User: How can a small protein grip a site that mixes aromatic rings with arginines and polar amides, covering the rings without stranding groups that would otherwise bond to water? The target is Type-5 uracil-DNA glycosylase, and the binder is a 94-residue minibinder.

Target sequence: MARERGRRVSAGRAGPASPGAGWPADPATASTPVARTAPEVHQLAVAAADCAELDARVSVCRACPRLVAWREETAAVRRAAFADQPYWGRPVPSFGPPDARLLIVGLAPAAHGGNRTGRIFTGDRSGDWLFAALNRAGLARLPTSVAADDGQHLIDTRLVAAVRCAPPANRPTPQERDTCRPWLVRDLHLLRPGLRVIVVLGGFAWTALWPALGAAGYPLPPRRTPFGHGATVDLAGLSIIGCYHPSQQNTFTGRLTAPMLDQVFAEAVERLRESH

Starting binder: DDDDLSYDDLVKILKDPSSSKKKKAKALKILAKYIALFNSPDYDFDNFLEDYTKEDKKNLRDRFEKNKDLIKKHLDDKQFKDYEKIIKKIEKYI

In silico complex, binder last:
Amino acid sequence: MARERGRRVSAGRAGPASPGAGWPADPATASTPVARTAPEVHQLAVAAADCAELDARVSVCRACPRLVAWREETAAVRRAAFADQPYWGRPVPSFGPPDARLLIVGLAPAAHGGNRTGRIFTGDRSGDWLFAALNRAGLARLPTSVAADDGQHLIDTRLVAAVRCAPPANRPTPQERDTCRPWLVRDLHLLRPGLRVIVVLGGFAWTALWPALGAAGYPLPPRRTPFGHGATVDLAGLSIIGCYHPSQQNTFTGRLTAPMLDQVFAEAVERLRESH
Amino acid sequence: DDDDLSYDDLVKILKDPSSSKKKKAKALKILAKYIALFNSPDYDFDNFLEDYTKEDKKNLRDRFEKNKDLIKKHLDDKQFKDYEKIIKKIEKYI
């Protein structure tokens, strides 16, 4: 590493946050094992004993070379608006309690959102929409999520991306989705005793979810329901609800409105209150 | 500006005779931002319309077309040409 000159954002310090070096809520240490291949993602995911260990191993994954290169280049270059802020630049772990009954599955971290802040859906417009709706529904303590140390906590809710690394153009490849799947499978397995509802944000996350549910031991229906806003599938005490992603384009075009987003979480909360 | 105004909100503001000049100017600034975004060489229209059905794409195209004359009154010639390009791009995905 190059010697510091002028401190902080020198060439040797630009780029991803070092595990265990003090980033708020960093689940990893310098000794956390690193997955570098798809088989290693599977091996390390299966062996994670709890959500804390899973989050740590996710946060240091290097199994997707294109995504590693992109997330780290973005963390080194930075957007002008955030040029004086350190970037996380690592895979973004799940956020929320390990015993949550609601799981929200998103697409992937944004390059200057979760890739910068280290928390999924945090520091961008999509996150602003999501966390405001979660707060209105009683599922998030604060109406905003802006930084890893902002005091935000999810209530009975855990938030995950189908792909844990920020991708170029917000578009992971099918191979990257598949390589990342064992991390999602392990979250589902660990949550299974209490998990009752999954809200799925967008078609990519919907497609990613079904093989992960199967691998986590859920009985899959013989035909997959097409993705749609409000599409609902019930599986042995688990409800899966489709929701349009609160992307910039969906919110601008009115494809997703705040009342539509509130209706999805109202349905999710109602299902949590019902016995089963 | 960080206001959460949708396309339909912007159209409503421009149509409403009681909207102040300041409110209309803010709406137009946001509209111009999205016109520029959707015409950017790097903007991924495949991703934009990924979850749209054929009927959804037709409805979006028709909404933009329906408001074309209103929008023209508020944009310069270059901005309006770029607005029309968005309609043509959506049409190609139908």
């Amino acid at each position: 590493m190059a010697r510091e000159r002028g401190r902080r954002v020198s060439a040797g310090r630009a780029g991803p946050a070092s595990p265990g070096a003090g980033w708020p809520a960093d689940p990893a240490t310098a000794s956390t094992p690193v997955a570098r291949t798809a088989p290693e993602v599977h091996q390390l995911a299966v062996a994670a004993a709890d959500c804390a260990e899973l989050d740590a191993r996710v946060s240091v994954c290097r199994a997707c070379p294109r995504l590693v290169a992109w997330r780290e280049e973005t963390a080194a270059v930075r957007r002008a608006a955030f040029a004086d802020q350190p970037y996380w630049g690592r895979p973004v772990p799940s956020f929320g309690p390990p015993d949550a009954r609601l799981l929200i599955v998103g697409l992937a971290p944004a390059a200057h959102g979760g890739n910068r802040t280290g928390r999924i859906f945090t520091g961008d417009r999509s996150g602003d929409w999501l966390f405001a709706a979660l707060n209105r529904a009683g599922l998030a303590r604060l109406p905003t999520s802006v930084a890893a140390d902002d005091g935000q906590h999810l209530i009975d809710t855990r938030l995950v991306a189908a792909v844990r690394c920020a991708p170029p153009a917000n578009r992971p490849t099918p191979q990257e989705r598949d390589t990342c799947r064992p991390w999602l499978v392990r979250d589902l397995h660990l949550l299974r005793p209490g998990l009752r509802v999954i809200v799925v944000l967008g078609g990519f996350a919907w497609t990613a979810l079904w093989p992960a549910l199967g691998a986590a031991g859920y009985p899959l229906p013989p035909r997959r329901t097409p993705f749609g806003h409000g599409a609902t599938v019930d599986l042995a005490g688990l409800s899966i609800i489709g929701c349009y992603h609160p992307s910039q384009q969906n919110t601008f075009t009115g494809r997703l409105t705040a009342p539509m987003l509130d209706q999805v979480f109202a349905e999710a909360v109602e299902r949590l209150r019902e016995s089963h | 500006d960080d206001d959460d105004l949708s396309y339909d909100d912007l159209v409503k503001i421009l149509k409403d005779p009681s909207s102040s000049k300041k409110k209309k100017a803010k709406a137009l600034k946001i509209l111009a931002k999205y016109i520029a975004l959707f015409n950017s060489p790097d903007y991924d229209f495949d991703n934009f319309l990924e979850d749209y059905t054929k009927e959804d794409k037709k409805n979006l195209r028709d909404r933009f077309e329906k408001n074309k004359d209103l929008i023209k009154k508020h944009l310069d010639d270059k901005q309006f040409k770029d607005y029309e390009k968005i309609i043509k791009k959506i049409e190609k995905y139908i």

Reply: All structures and binding outcomes here come from computation, not measurement. Each variant is made from, and compared with, the incumbent, the best design so far. Residues belong to the binder unless marked as the target's.

User: What does p.Leu10Glu do in helix 1?

Reply: It is predicted to be severely damaging. Leu10 rests against target Phe252, whereas glutamate finds no lasting partner. A carboxylate probably makes a poor neighbour for that nonpolar ring.

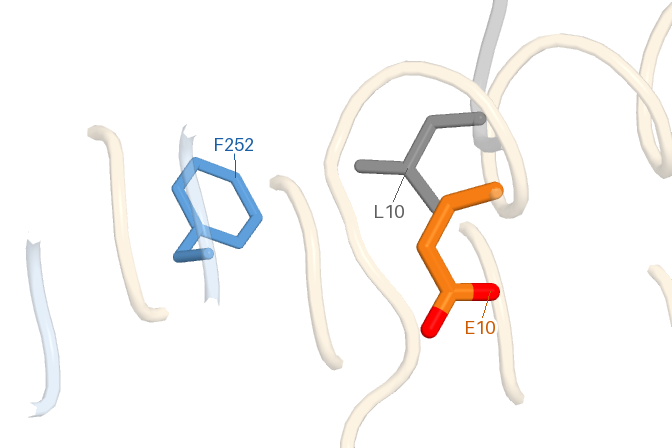
The p.Leu10Glu substitution beside target Phe252, with old side chains gray, new ones orange and target residues blue. Here and below, any dashes link polar atoms that lie close in one sampled model; the text follows the consensus of the predictions, so the two can differ.

User: And p.Asp4Phe, p.Tyr7Leu, p.Phe38Ile and p.Asp56Arg together?

Reply: This variant is far less likely to bind, by the model, and cannot be placed reliably. It removes salt bridges from Asp4 to target Arg125 and Asp56 to target Arg255, plus aromatic rings contacting target Phe252. Any of these losses could matter.

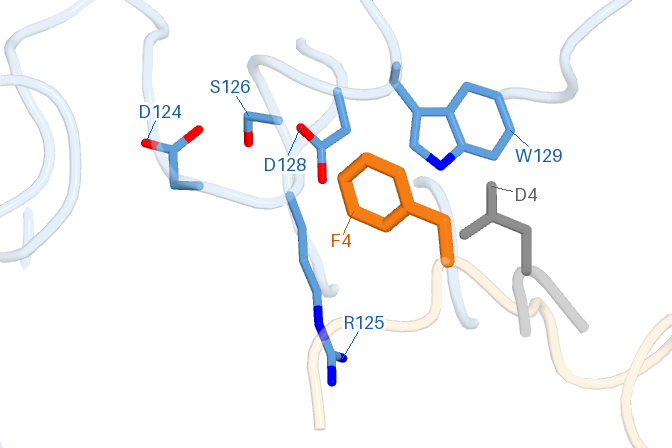
The p.Asp4Phe substitution near target Arg125 and Trp129.

User: What about p.Asp51Lys, in the loop after helix 3?

Reply: It is predicted to weaken binding greatly. The backbone hydrogen bond to target Arg255 survives, but aspartate's bond to the target's Gly203 backbone and contact with target Phe227 disappear. Positive charge may also be unwelcome beside that arginine.

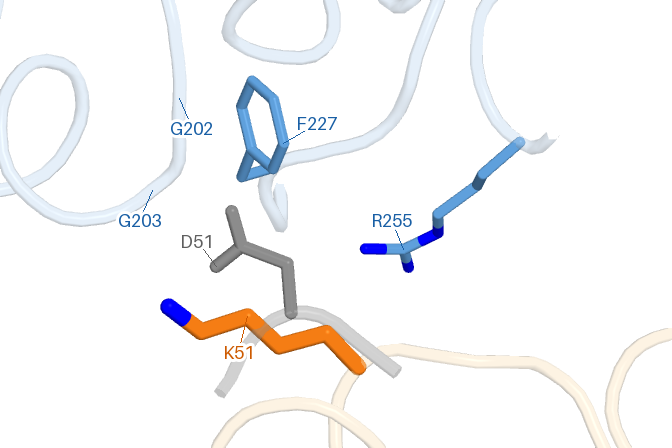
The p.Asp51Lys substitution among target Gly203, Phe227 and Arg255.

User: How do p.Asp4Ile, p.Tyr43His and p.Arg63Tyr fare?

Reply: The combination is predicted to be damaging. His43 gains a hydrogen bond to target Gln249, but position 4 loses its bonds to target Arg125 and Trp129, and position 63 releases the target's Thr253 backbone. The losses seem to outweigh the gains.

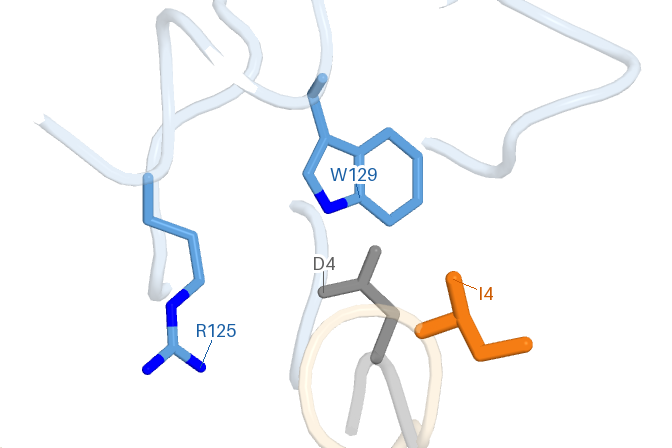
The p.Asp4Ile substitution with target Arg125 and Trp129.

User: Take p.Ser6Asp, p.Ala32Lys, p.Tyr34Leu and p.Ile71Leu.

Reply: By the model, binding becomes much less likely, with no dependable arrangement of the complex. Of the replaced residues, only Tyr34 in helix 2 makes substantial contact, against target Gln248 and Phe252. Losing its ring is a plausible but unisolated cause.

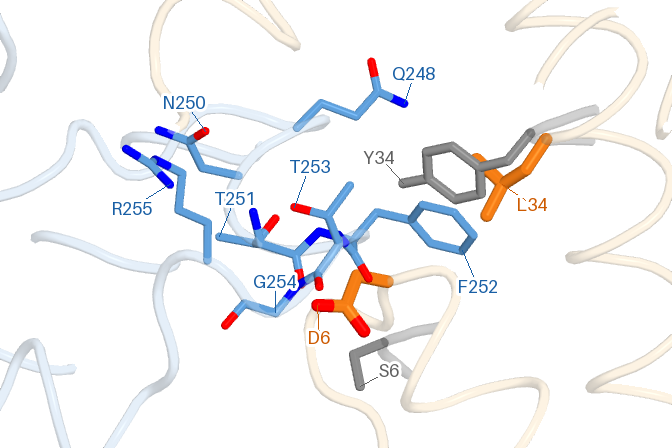
Substitutions p.Tyr34Leu and p.Ser6Asp, overlaid on the incumbent's pose near target Gln248 and Phe252.

User: What of p.Tyr7Asp, p.Tyr34Leu, p.Tyr43Phe and p.Phe48Asp?

Reply: They are predicted to be very damaging, and the binder's placement becomes uncertain. In the incumbent, Tyr7 covers target Phe252, and Phe48 covers target Gln249 and Thr253. Aspartates would probably be costly to bury there.

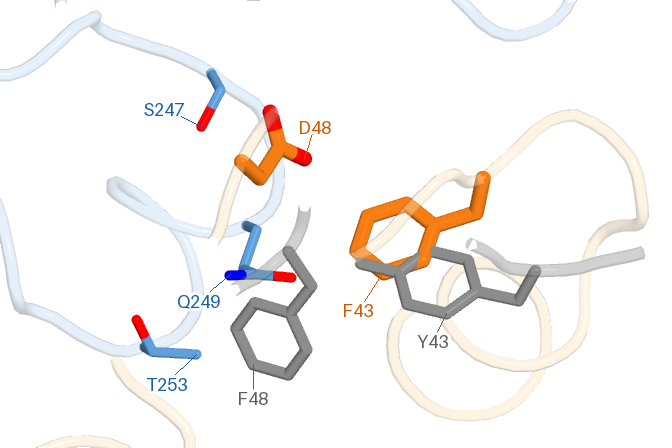
Substitutions p.Phe48Asp and p.Tyr43Phe near target Gln249 and Thr253.

User: And p.Phe38Tyr, in helix 2?

Reply: The added hydroxyl is predicted to weaken binding sharply. Either ring lies against target Phe252, and Tyr34 even gains a hydrogen bond to target Gln248, so the contacts do not explain the result.

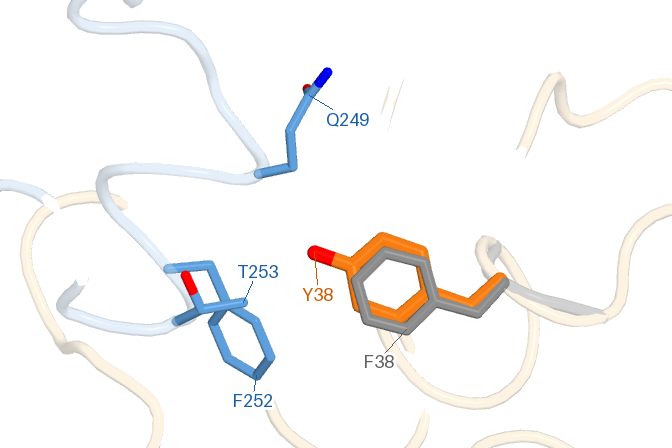
The p.Phe38Tyr substitution beside target Gln249, Phe252 and Thr253.

User: What happens with p.Ser6Ile, p.Asp44Val and p.Leu60Phe?

Reply: The variant is less likely to bind, by the model. Ile6, Val44 and Phe60 reach target Phe252, Ala169 and Arg255, respectively. However, Asp44's salt bridge to target Arg171 goes, and Phe48 and Tyr52 release target Thr253. The new packing apparently fails to compensate.

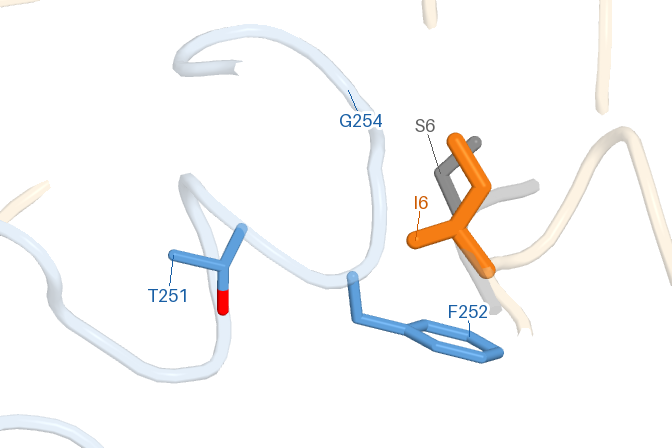
The p.Ser6Ile substitution near target Thr251, Phe252 and Gly254.

User: Consider p.Ser6Asp, p.Tyr34Leu, p.Phe38Leu and p.Tyr43Phe.

Reply: This set is predicted to be highly damaging and yields no trustworthy complex. Tyr34 and Phe38 both meet target Phe252 in the incumbent. Leucines might cover it less well, though no substitution can be blamed individually.

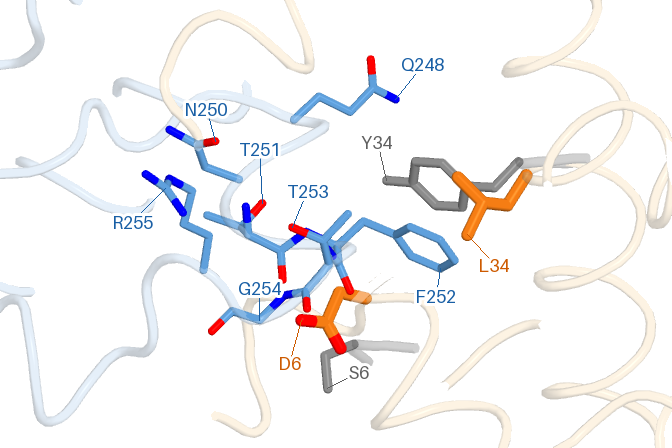
Substitutions p.Tyr34Leu and p.Ser6Asp, superimposed on the incumbent's pose beside target Gln248 and Phe252.

User: What about p.Tyr43Asn, in the loop after helix 2?

Reply: It is predicted to be advantageous, and this variant becomes the incumbent. Tyrosine only grazes target Gln249, whereas asparagine hydrogen-bonds to it. Elsewhere, Tyr34 bonds to target Arg125, Asn47 bonds to the target's Asn170 backbone, and Leu37 meets target Gln248. The compact amide may let its surroundings settle closer.

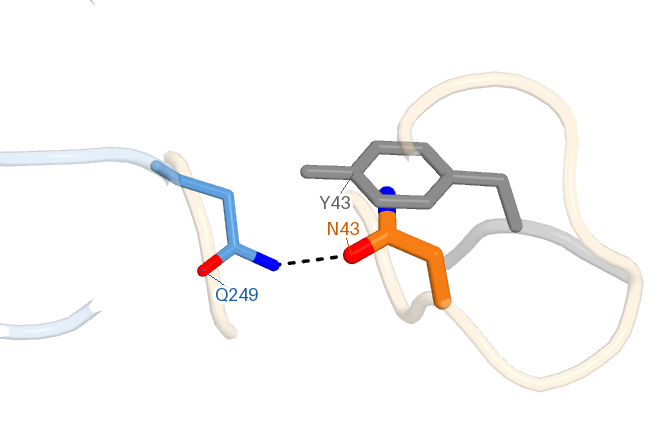
The p.Tyr43Asn substitution beside target Gln249.

User: And p.Asn47Phe, p.Phe48Trp and p.Tyr52Phe?

Reply: Together they are predicted to strengthen binding, and all carry forward. In helix 3, Phe47 trades the bond to target Asn170 for packing against target Leu107, Arg171 and Phe204. Trp48 preserves its predecessor's contacts and, offering an indole NH, hydrogen-bonds to target Asn250. Phe52 stays against target Arg255 but loses the bond to target Thr253. Greater nonpolar burial may contribute, though individual effects are unresolved.

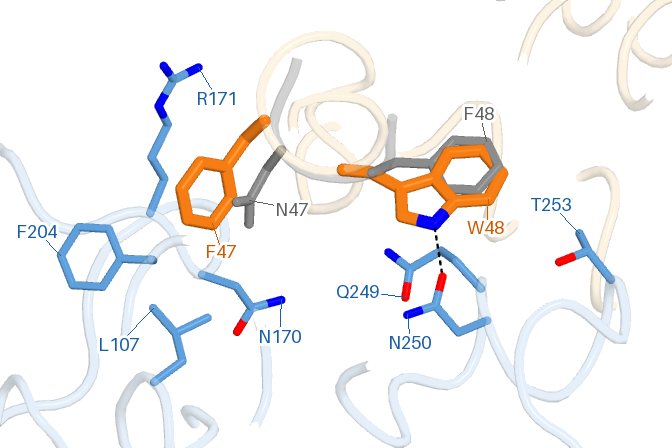
Substitutions p.Asn47Phe and p.Phe48Trp among target Leu107, Arg171, Phe204 and Asn250.

User: How does p.Phe38Met compare?

Reply: It is predicted to be tolerated, about level with the incumbent, which stays. Methionine keeps contact with target Phe252 and exchanges target Gln249 for Thr253, while Asn43 loses its hydrogen bond. A flexible nonpolar chain can apparently replace this ring.

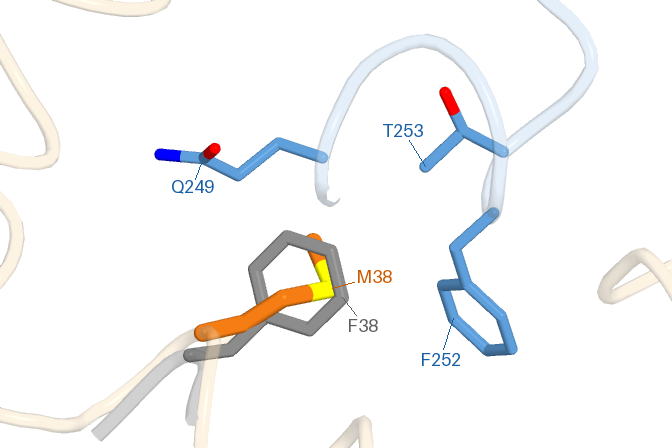
The p.Phe38Met substitution near target Gln249, Phe252 and Thr253.

User: What follows from p.Tyr34Asn, p.Phe38Leu and p.Trp48Leu?

Reply: Binding is predicted to weaken. Asn34 adds hydrogen bonds to target Arg125 and Gln248, and Leu38 still touches target Phe252, but Leu48 loses tryptophan's contacts with target Asn250 and Thr253. That smaller footprint may contribute, although salt bridges also rearrange.

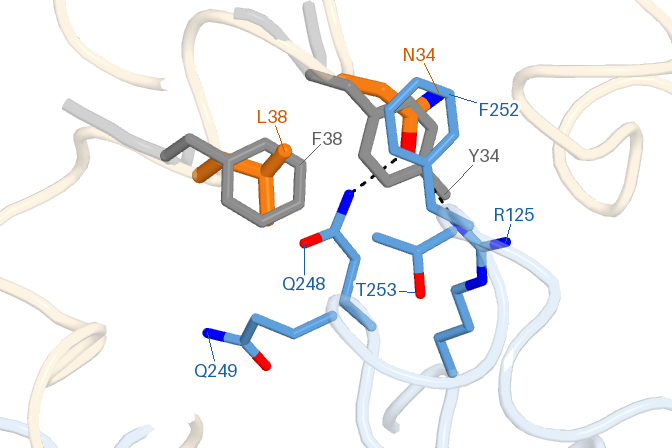
Substitutions p.Phe38Leu and p.Tyr34Asn with target Arg125, Gln248 and Phe252.

User: And p.Phe38Pro, p.Phe47Gln and p.Arg63Ser?

Reply: The model makes this variant far less likely to bind, and the binder shifts position. Pro38 and Ser63 disengage from the target, while Gln47 keeps target Arg171 but loses target Leu107 and Phe204. Proline could also distort helix 2.

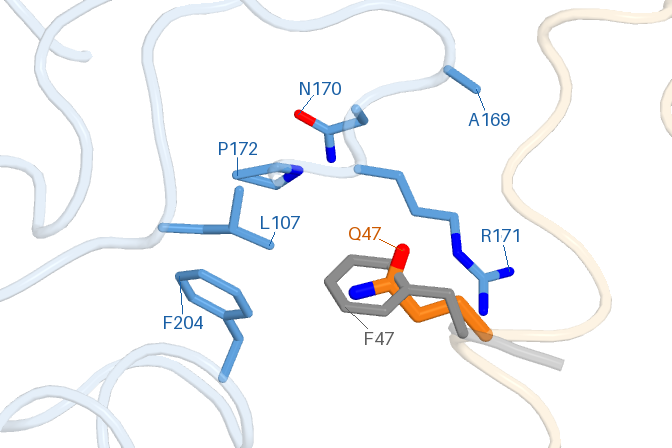
The p.Phe47Gln substitution among target Leu107, Arg171 and Phe204.

User: What does p.Asp77Pro do in helix 5?

Reply: It is predicted to be neutral, so the incumbent stands. Neither residue holds a contact with the target, which probably explains the indifference.

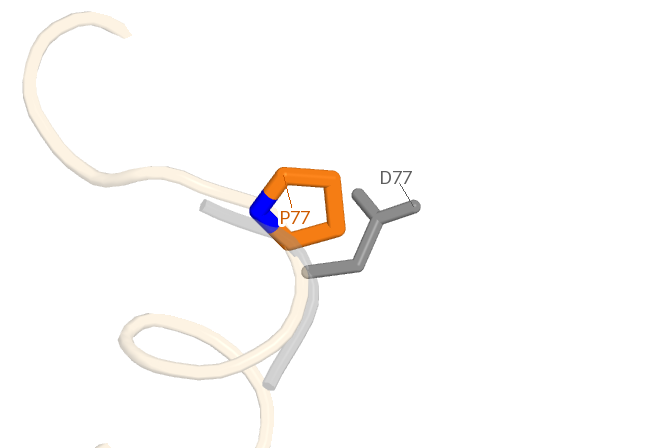
The p.Asp77Pro substitution, with no target residue near enough to draw.

User: How about p.Asp3Tyr, p.Tyr7Pro, p.Leu10Met and p.Phe52His?

Reply: These are predicted to be severely damaging, leaving the binding geometry unresolved. In the incumbent, Asp3 meets target Arg125, Phe52 meets target Arg255, and Tyr7 and Leu10 flank target Phe252. Proline might disturb helix 1 and Tyr7's backbone hydrogen bond to that phenylalanine, but its effect is not isolated.

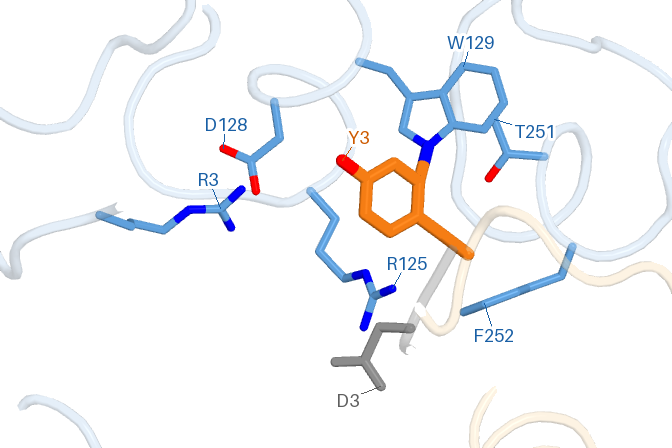
The p.Asp3Tyr substitution near target Arg125 and Trp129.

User: And p.Tyr34Asn, p.Leu37Phe, p.Asp51Glu and p.Lys89Asn?

Reply: This variant is more likely to bind, by the model, and becomes the incumbent. Asn34 stays against target Phe252 and adds a hydrogen bond to target Gln248. Phe37, like leucine, contacts target Gln248 and Gln249. Glu51 retains the salt bridge to target Arg255 and regains the target's Gly203 backbone, perhaps through its longer reach. Position 89 remains unengaged. Elsewhere, Asp42 gains a salt bridge to target Arg79 as Asp4 loses its own to target Arg125. Credit belongs to the set.

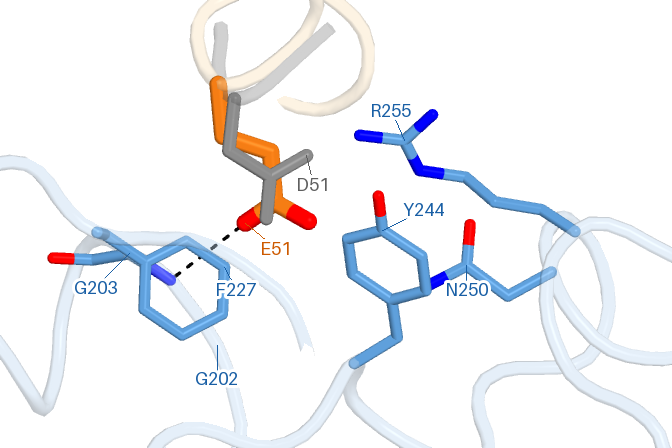
The p.Asp51Glu substitution among target Gly203, Phe227 and Arg255.

User: Which design is best overall?

Reply: That incumbent, which by the model is far more likely to bind than the start. It carries p.Tyr34Asn, p.Leu37Phe, p.Tyr43Asn, p.Asn47Phe, p.Phe48Trp, p.Asp51Glu, p.Tyr52Phe and p.Lys89Asn.

Final binder: DDDDLSYDDLVKILKDPSSSKKKKAKALKILAKNIAFFNSPDNDFDFWLEEFTKEDKKNLRDRFEKNKDLIKKHLDDKQFKDYEKIIKNIEKYI

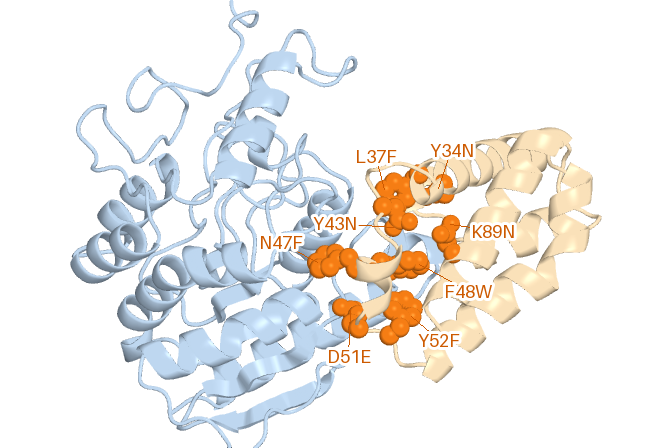
The final complex, with the target pale blue, the binder pale orange and changed side chains as orange spheres.

User: What does this target want from a binder?

Reply: The predictions favor nonpolar cover for target Phe252, from Tyr7, Leu10 and phenylalanine or methionine at 38. Within combinations, they favor large aromatics in helix 3: Phe47 against target Leu107 and Phe204, and Trp48 by target Asn250. Small amides at 34 and 43 pair with target Gln248 and Gln249, with Phe37 alongside.

Around this core, acids answer arginines: Asp42 meets target Arg79, Asp44 and Asp46 meet target Arg171, and Glu51 and Asp56 meet target Arg255. In helix 4, Leu60 and Arg63 hold target Thr253.

The clearest predicted liabilities are glutamate at 10, tyrosine at 38 and lysine at 51. Replacing Tyr7 or Arg63, putting leucine at 34 or removing the ring at 48 also looks unfavorable, though that evidence comes only from combined substitutions.